Biochemist: The target is a DUF3426 domain-containing protein from Nitrosopumilus sp.

Target sequence: MISASILPAAYAVESLDRLQVTSPRLADFRGNTVSENVIVNQLVVITANITNNQDISQDFVYIVQIKDSQNIIQYLNFFKAEVTPTKTFSPGVSWTPNISGKFVVEIYVWESFENPEPLSEFLTLNMTAS

Starting antibody Fv: VH: EVKLEESGGGLVQPGGSMKLSCAASGFNLEMFQDDWVRQSPEKGLEWVAEIMNPDAEVAIHYAESVKGRFTVSRDDSKSSVYLQMNSLRAEDTGIYYCSGFNFDYWGQGTLVTVSA VL: QVVLTQSPGIMSASPGEKVTITCSASSSVFAIYWFQQKPGTSPKLWIYSIPFQKSGVPARFRGSGSGTSYSLTISRMEAEDAATYYCQQRLGKKLTFGGGTKLEIK

Structural biologist: Every structure and outcome here comes from computation, not from measurement.

Biochemist: Numbering each chain sequentially, how would binding shift with VH valine 58 to serine?

Structural biologist: It is predicted not to shift. This CDR-H2 valine has no steady contact, while serine rests against target Glu82 without evident benefit. The starting design remains the parent sequence.

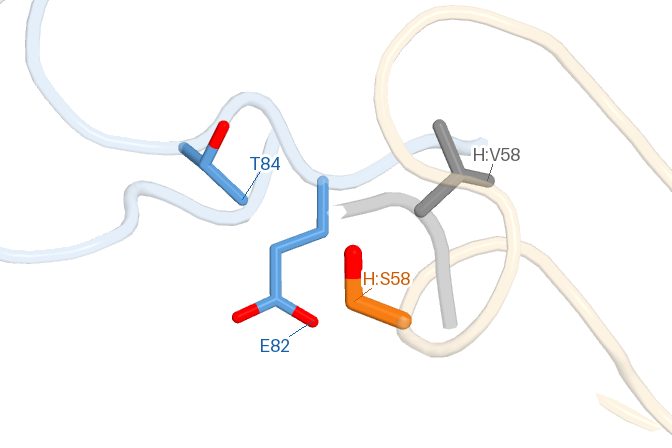
VH valine 58 to serine near target Glu82 and Thr84, with the old side chain gray, the new one orange and target residues blue. Here and below, any dashes link polar atoms that lie close in one sampled model; the text counts only contacts that most of the models share.

Biochemist: Does the antibody bind better with VH asparagine 53 to leucine and VH phenylalanine 101 to tyrosine?

Structural biologist: No, predicted binding is about the same. In CDR-H2, asparagine grazes target Glu82 and Phe89, whereas leucine packs against target Phe79 and Phe89. In CDR-H3, tyrosine keeps target Phe29 and hydrogen-bonds to its backbone, but gives up target Leu43 and Ser94. Gains and losses may cancel, and neither replacement is kept.

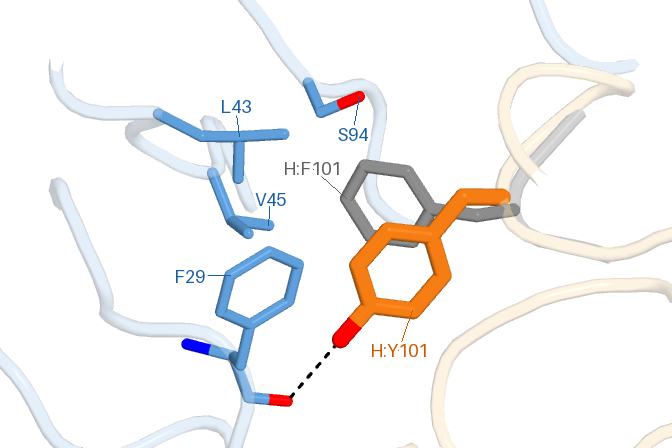
VH phenylalanine 101 to tyrosine, with target Phe29, Leu43, Val45 and Ser94.

Biochemist: Does VL leucine 91 to arginine leave affinity intact?

Structural biologist: Yes, predicted affinity is essentially unchanged. This CDR-L3 position trades packing on target Phe113 for a salt bridge with target Glu114 and a backbone hydrogen bond to target Lys80. The polar contacts seem only to repay the lost hydrophobic one, so leucine stays.

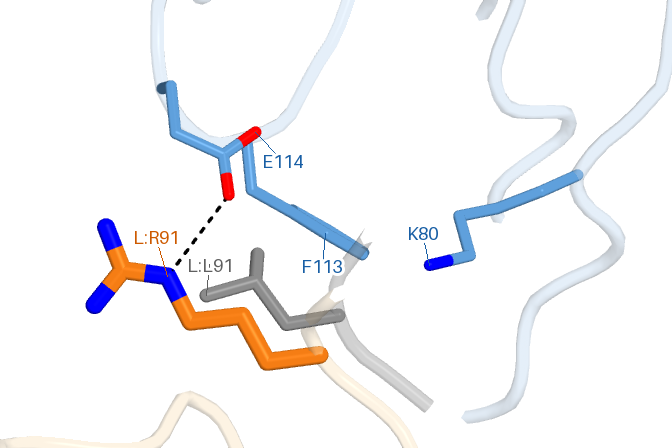
VL leucine 91 to arginine, with target Lys80, Phe113 and Glu114.

Biochemist: Is binding lower or higher after VL phenylalanine 52 to histidine?

Structural biologist: Neither, according to the prediction. The CDR-L2 phenylalanine lies across target Ile73, Gln74 and Tyr75, while histidine merely brushes target Ile72. A new backbone hydrogen bond from VL Gly92 to target Glu114 might compensate. Phenylalanine stays.

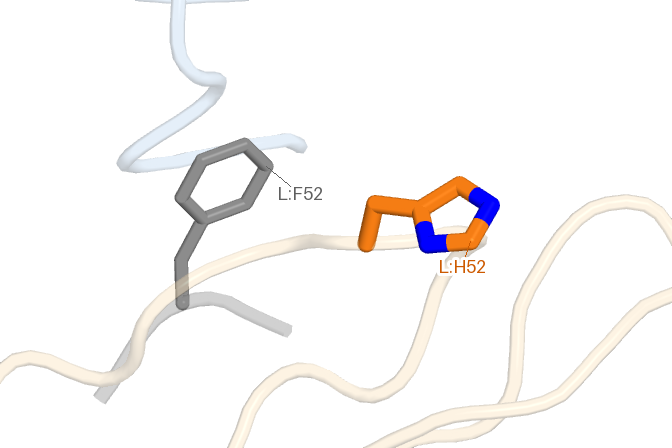
VL phenylalanine 52 to histidine, with the old binder laid onto the new pose and no target residue near enough to draw.

Biochemist: Would the VL alanine 31 to phenylalanine mutant bind more weakly than the parent sequence, or more strongly?

Structural biologist: Much more strongly, the prediction says. Alanine in CDR-L1 makes no lasting contact, but phenylalanine reaches target Leu76, Phe78 and Phe113. Its ring probably covers a hydrophobic patch that a methyl group leaves open. Neighboring VL Phe30 also gains target Glu114, although VL Ser55 loses a hydrogen bond to target Asn41. This mutant becomes the parent sequence.

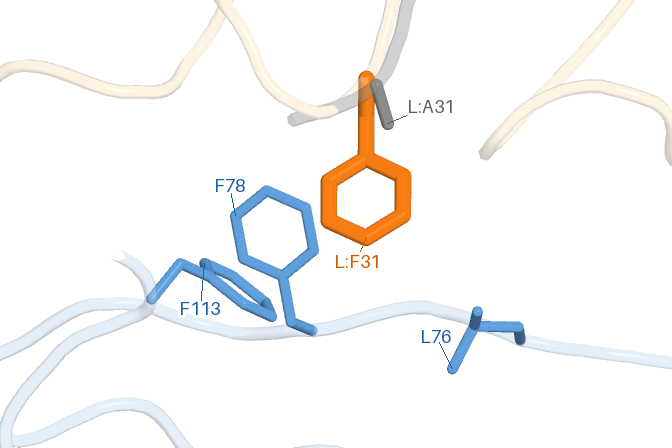
VL alanine 31 to phenylalanine, with target Leu76, Phe78 and Phe113.

Biochemist: How would binding shift with VH phenylalanine 27 to leucine plus VL tyrosine 48 to arginine?

Structural biologist: It is predicted to weaken sharply. In CDR-H1, leucine hardly reaches target Phe29, which the phenylalanine packs against. In the VL framework, arginine keeps the tyrosine's contact with target Tyr75 and adds target Asn77. VH Asn102 gains hydrogen bonds too, yet losing either aromatic ring may cost more. The blame cannot be divided, and both replacements are dropped.

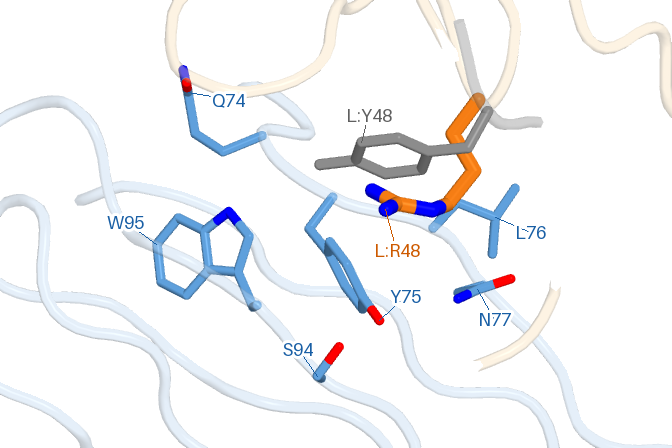
VL tyrosine 48 to arginine, with target Tyr75, Asn77 and nearby residues.

Biochemist: Does the antibody bind better with VH glutamate 57 to serine?

Structural biologist: No, about the same in the prediction. Either side chain at this CDR-H2 position only skims target Thr84 and Lys87, so the charge seems to contribute little. The parent sequence stands.

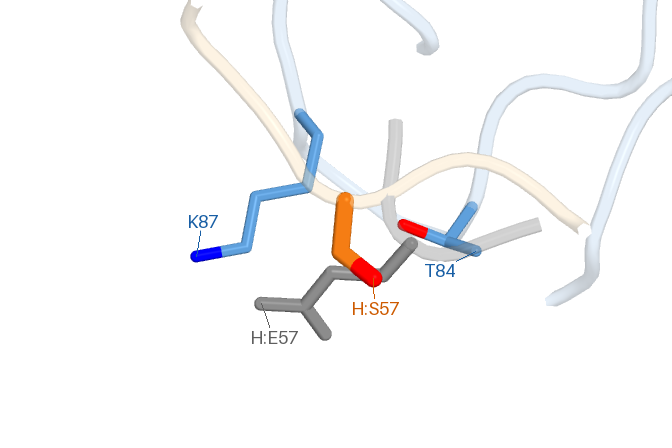
VH glutamate 57 to serine, with target Thr84 and Lys87.

Biochemist: Do VH glutamine 33 to leucine and VH phenylalanine 101 to isoleucine leave affinity intact?

Structural biologist: Yes, computed affinity holds level. Leucine in CDR-H1 loses the glutamine's contact with target Phe79, while isoleucine still touches target Phe29. VH Met31 loses its backbone hydrogen bond with target Gly92, but CDR-H2 gains backbone pairing with target Glu82 and Thr84, perhaps an even exchange. Neither is carried forward.

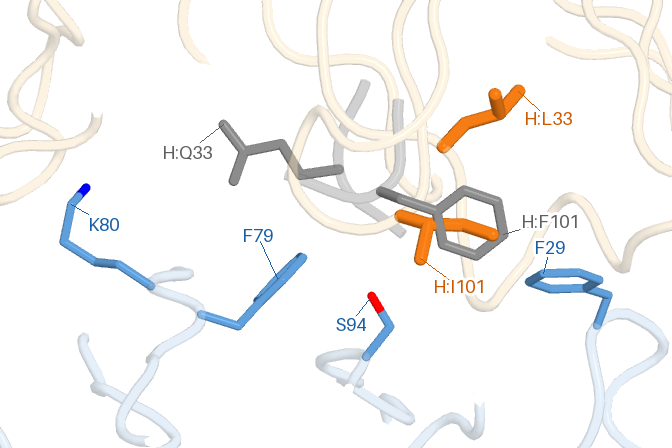
VH phenylalanine 101 to isoleucine and glutamine 33 to leucine, with target Phe29, Phe79, Lys80 and Ser94.

Biochemist: Is binding lower or higher after VH alanine 56 to leucine?

Structural biologist: Lower, as modelled. Alanine in CDR-H2 just grazes target Thr84. Leucine packs on target Phe89, but VL Phe30 loses target Glu114. The added bulk may nudge the antibody out of position, though the contacts do not establish that. Alanine stays.

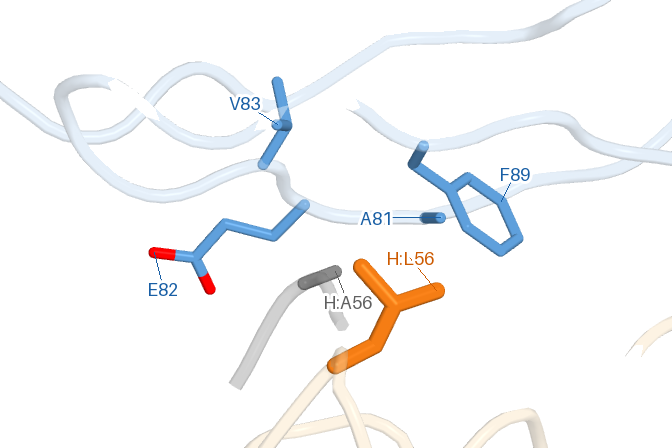
VH alanine 56 to leucine, with target Ala81, Glu82, Val83 and Phe89.

Biochemist: Would a mutant with VH asparagine 28 to glycine and VL tyrosine 48 to lysine bind more weakly or more strongly?

Structural biologist: It is expected to bind far more weakly. In the parent sequence, the CDR-H1 asparagine hydrogen-bonds to the backbone at target Phe29 and Arg30, and the tyrosine rests on target Tyr75. The mutant has no reliable pose, so its contacts are unknown. Glycine could loosen the loop, or lysine could be a poor substitute for the ring. Both are discarded.

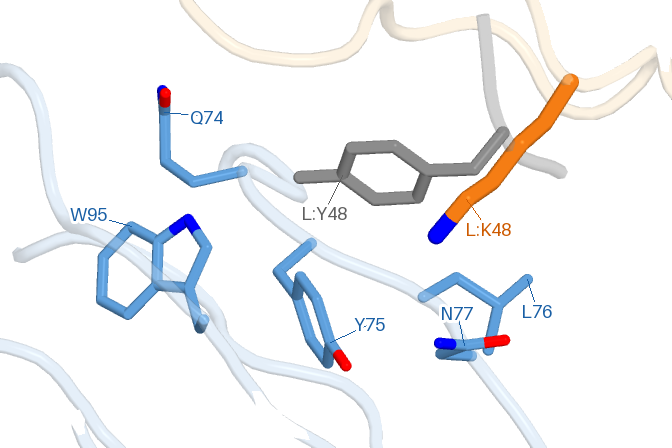
VL tyrosine 48 to lysine, with target Tyr75, Asn77 and nearby residues.

Biochemist: How would binding shift with VL arginine 90 to leucine?

Structural biologist: It is predicted to strengthen. Both residues pack on target Phe78 from CDR-L3, but leucine adds a backbone hydrogen bond to target Lys80, and VL Tyr48 gains target Asn77. Leucine plausibly covers this hydrophobic spot without the cost of burying a charge. This is the new parent sequence.

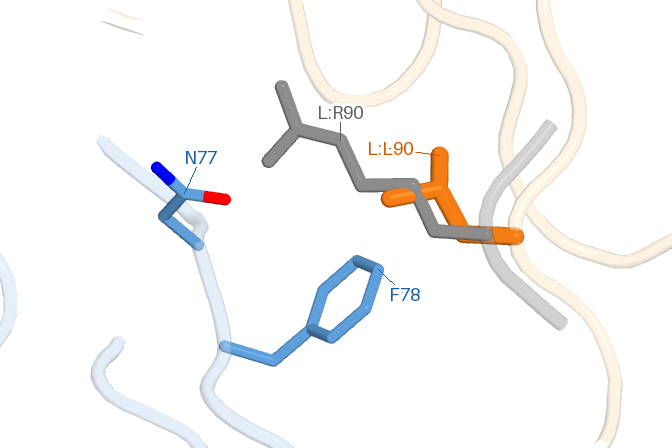
VL arginine 90 to leucine, with target Asn77 and Phe78.

Biochemist: Does the antibody bind better with VH glutamate 57 to serine together with VL isoleucine 50 to threonine?

Structural biologist: Yes, predicted binding improves. Where glutamate skims target Thr84, serine now hydrogen-bonds to it through the backbone. VL position 50, in CDR-L2, has no steady contact before or after. Serine alone makes no difference in an earlier parent sequence, and threonine is untested alone, so neither can claim the gain. Both enter the parent sequence.

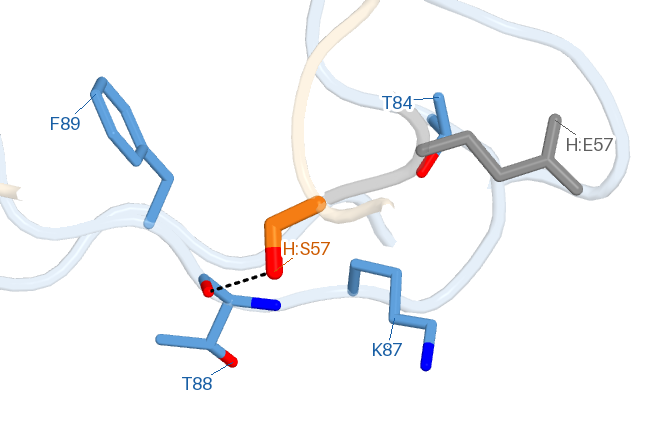
VH glutamate 57 to serine, with the old binder laid onto the new pose, beside target Thr84, Lys87, Thr88 and Phe89.

Biochemist: Does VL tyrosine 48 to tryptophan leave affinity intact?

Structural biologist: No, predicted affinity drops steeply. Tryptophan keeps target Tyr75 but loses target Asn77. VL Ser49 also loses its hydrogen bond to that asparagine, and VL Phe30 slips off target Glu114. With the arginine and lysine mutants also faring badly, the site seems to need tyrosine's particular shape, although only tryptophan is tested alone. Tyrosine stays.

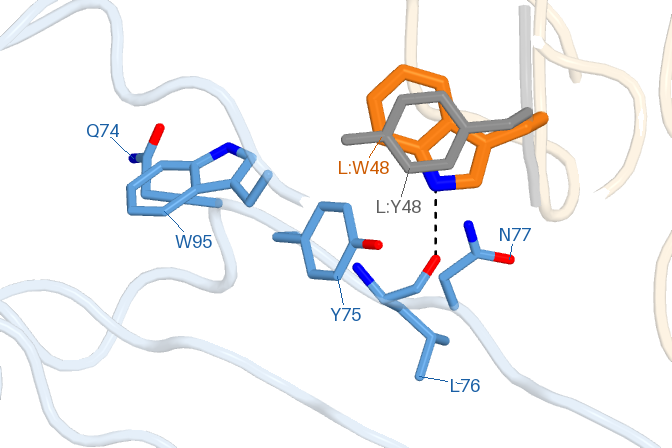
VL tyrosine 48 to tryptophan, with target Tyr75, Asn77 and nearby residues.

Biochemist: Is binding lower or higher after VH valine 58 to proline and VL phenylalanine 52 to tyrosine?

Structural biologist: Lower, by prediction. The valine now packs on target Glu82 and Phe89, and proline retains only the glutamate. Tyrosine covers target Ile73 through Leu76 just as phenylalanine does. Proline may constrain CDR-H2, but an effect of the added hydroxyl cannot be excluded. Neither is kept.

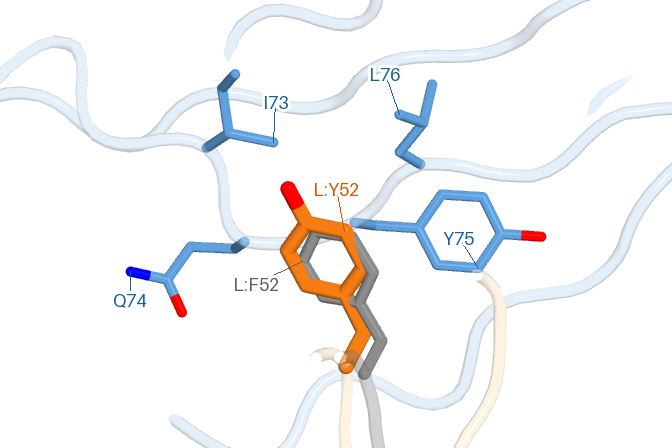
VL phenylalanine 52 to tyrosine, with target Ile73, Gln74, Tyr75 and Leu76.

Biochemist: Would the VH serine 57 to alanine mutant bind more weakly or more strongly?

Structural biologist: Probably neither; the predictions are roughly equal. Alanine exchanges the hydrogen bonds with target Thr84 for packing on target Phe89, and other contacts come and go. Those bonds therefore look dispensable. Serine stays.

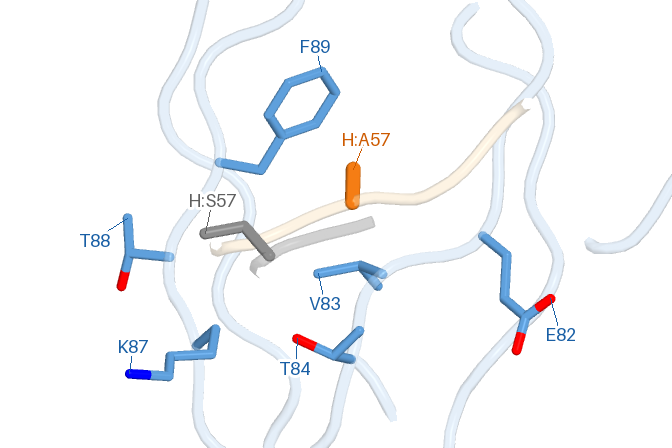
VH serine 57 to alanine, with target Glu82, Thr84, Phe89 and nearby residues.

Biochemist: Which design comes out best overall?

Structural biologist: The one carrying VL alanine 31 to phenylalanine, VL arginine 90 to leucine, VL isoleucine 50 to threonine and VH glutamate 57 to serine. It is predicted to bind far better than the starting design, with a confidently modelled interface.

Final sequence: VH: EVKLEESGGGLVQPGGSMKLSCAASGFNLEMFQDDWVRQSPEKGLEWVAEIMNPDASVAIHYAESVKGRFTVSRDDSKSSVYLQMNSLRAEDTGIYYCSGFNFDYWGQGTLVTVSA VL: QVVLTQSPGIMSASPGEKVTITCSASSSVFFIYWFQQKPGTSPKLWIYSTPFQKSGVPARFRGSGSGTSYSLTISRMEAEDAATYYCQQLLGKKLTFGGGTKLEIK

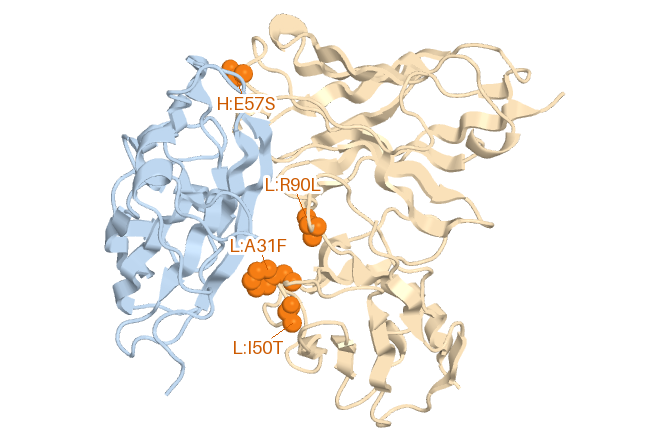
The whole final complex, with the target pale blue, the binder pale orange and side chains that differ from the start as orange spheres.

Biochemist: What does this target want from a binder?

Structural biologist: The predictions favor hydrophobic cover for target Leu76, Phe78 and Phe113, with an aromatic ring at VL 31 and leucine rather than arginine at VL 90. They also favor tyrosine at VL 48, against target Tyr75 and Asn77.

Around target Phe29 and Arg30, VH Phe27 and Asn28 seem worth preserving, though neither is changed alone. CDR-H2 runs along target Glu82, Thr84 and Phe89, and does best with alanine at VH 56, tolerating serine or alanine at VH 57. VL 52, VL 91 and VH 101 touch the target but accept some variation.

The predictions argue against tryptophan at VL 48 and leucine at VH 56 and, less certainly, against a positive charge at VL 48 or proline at VH 58. An extra salt bridge or hydrogen bond does not by itself promise better predicted binding, especially when it displaces existing packing.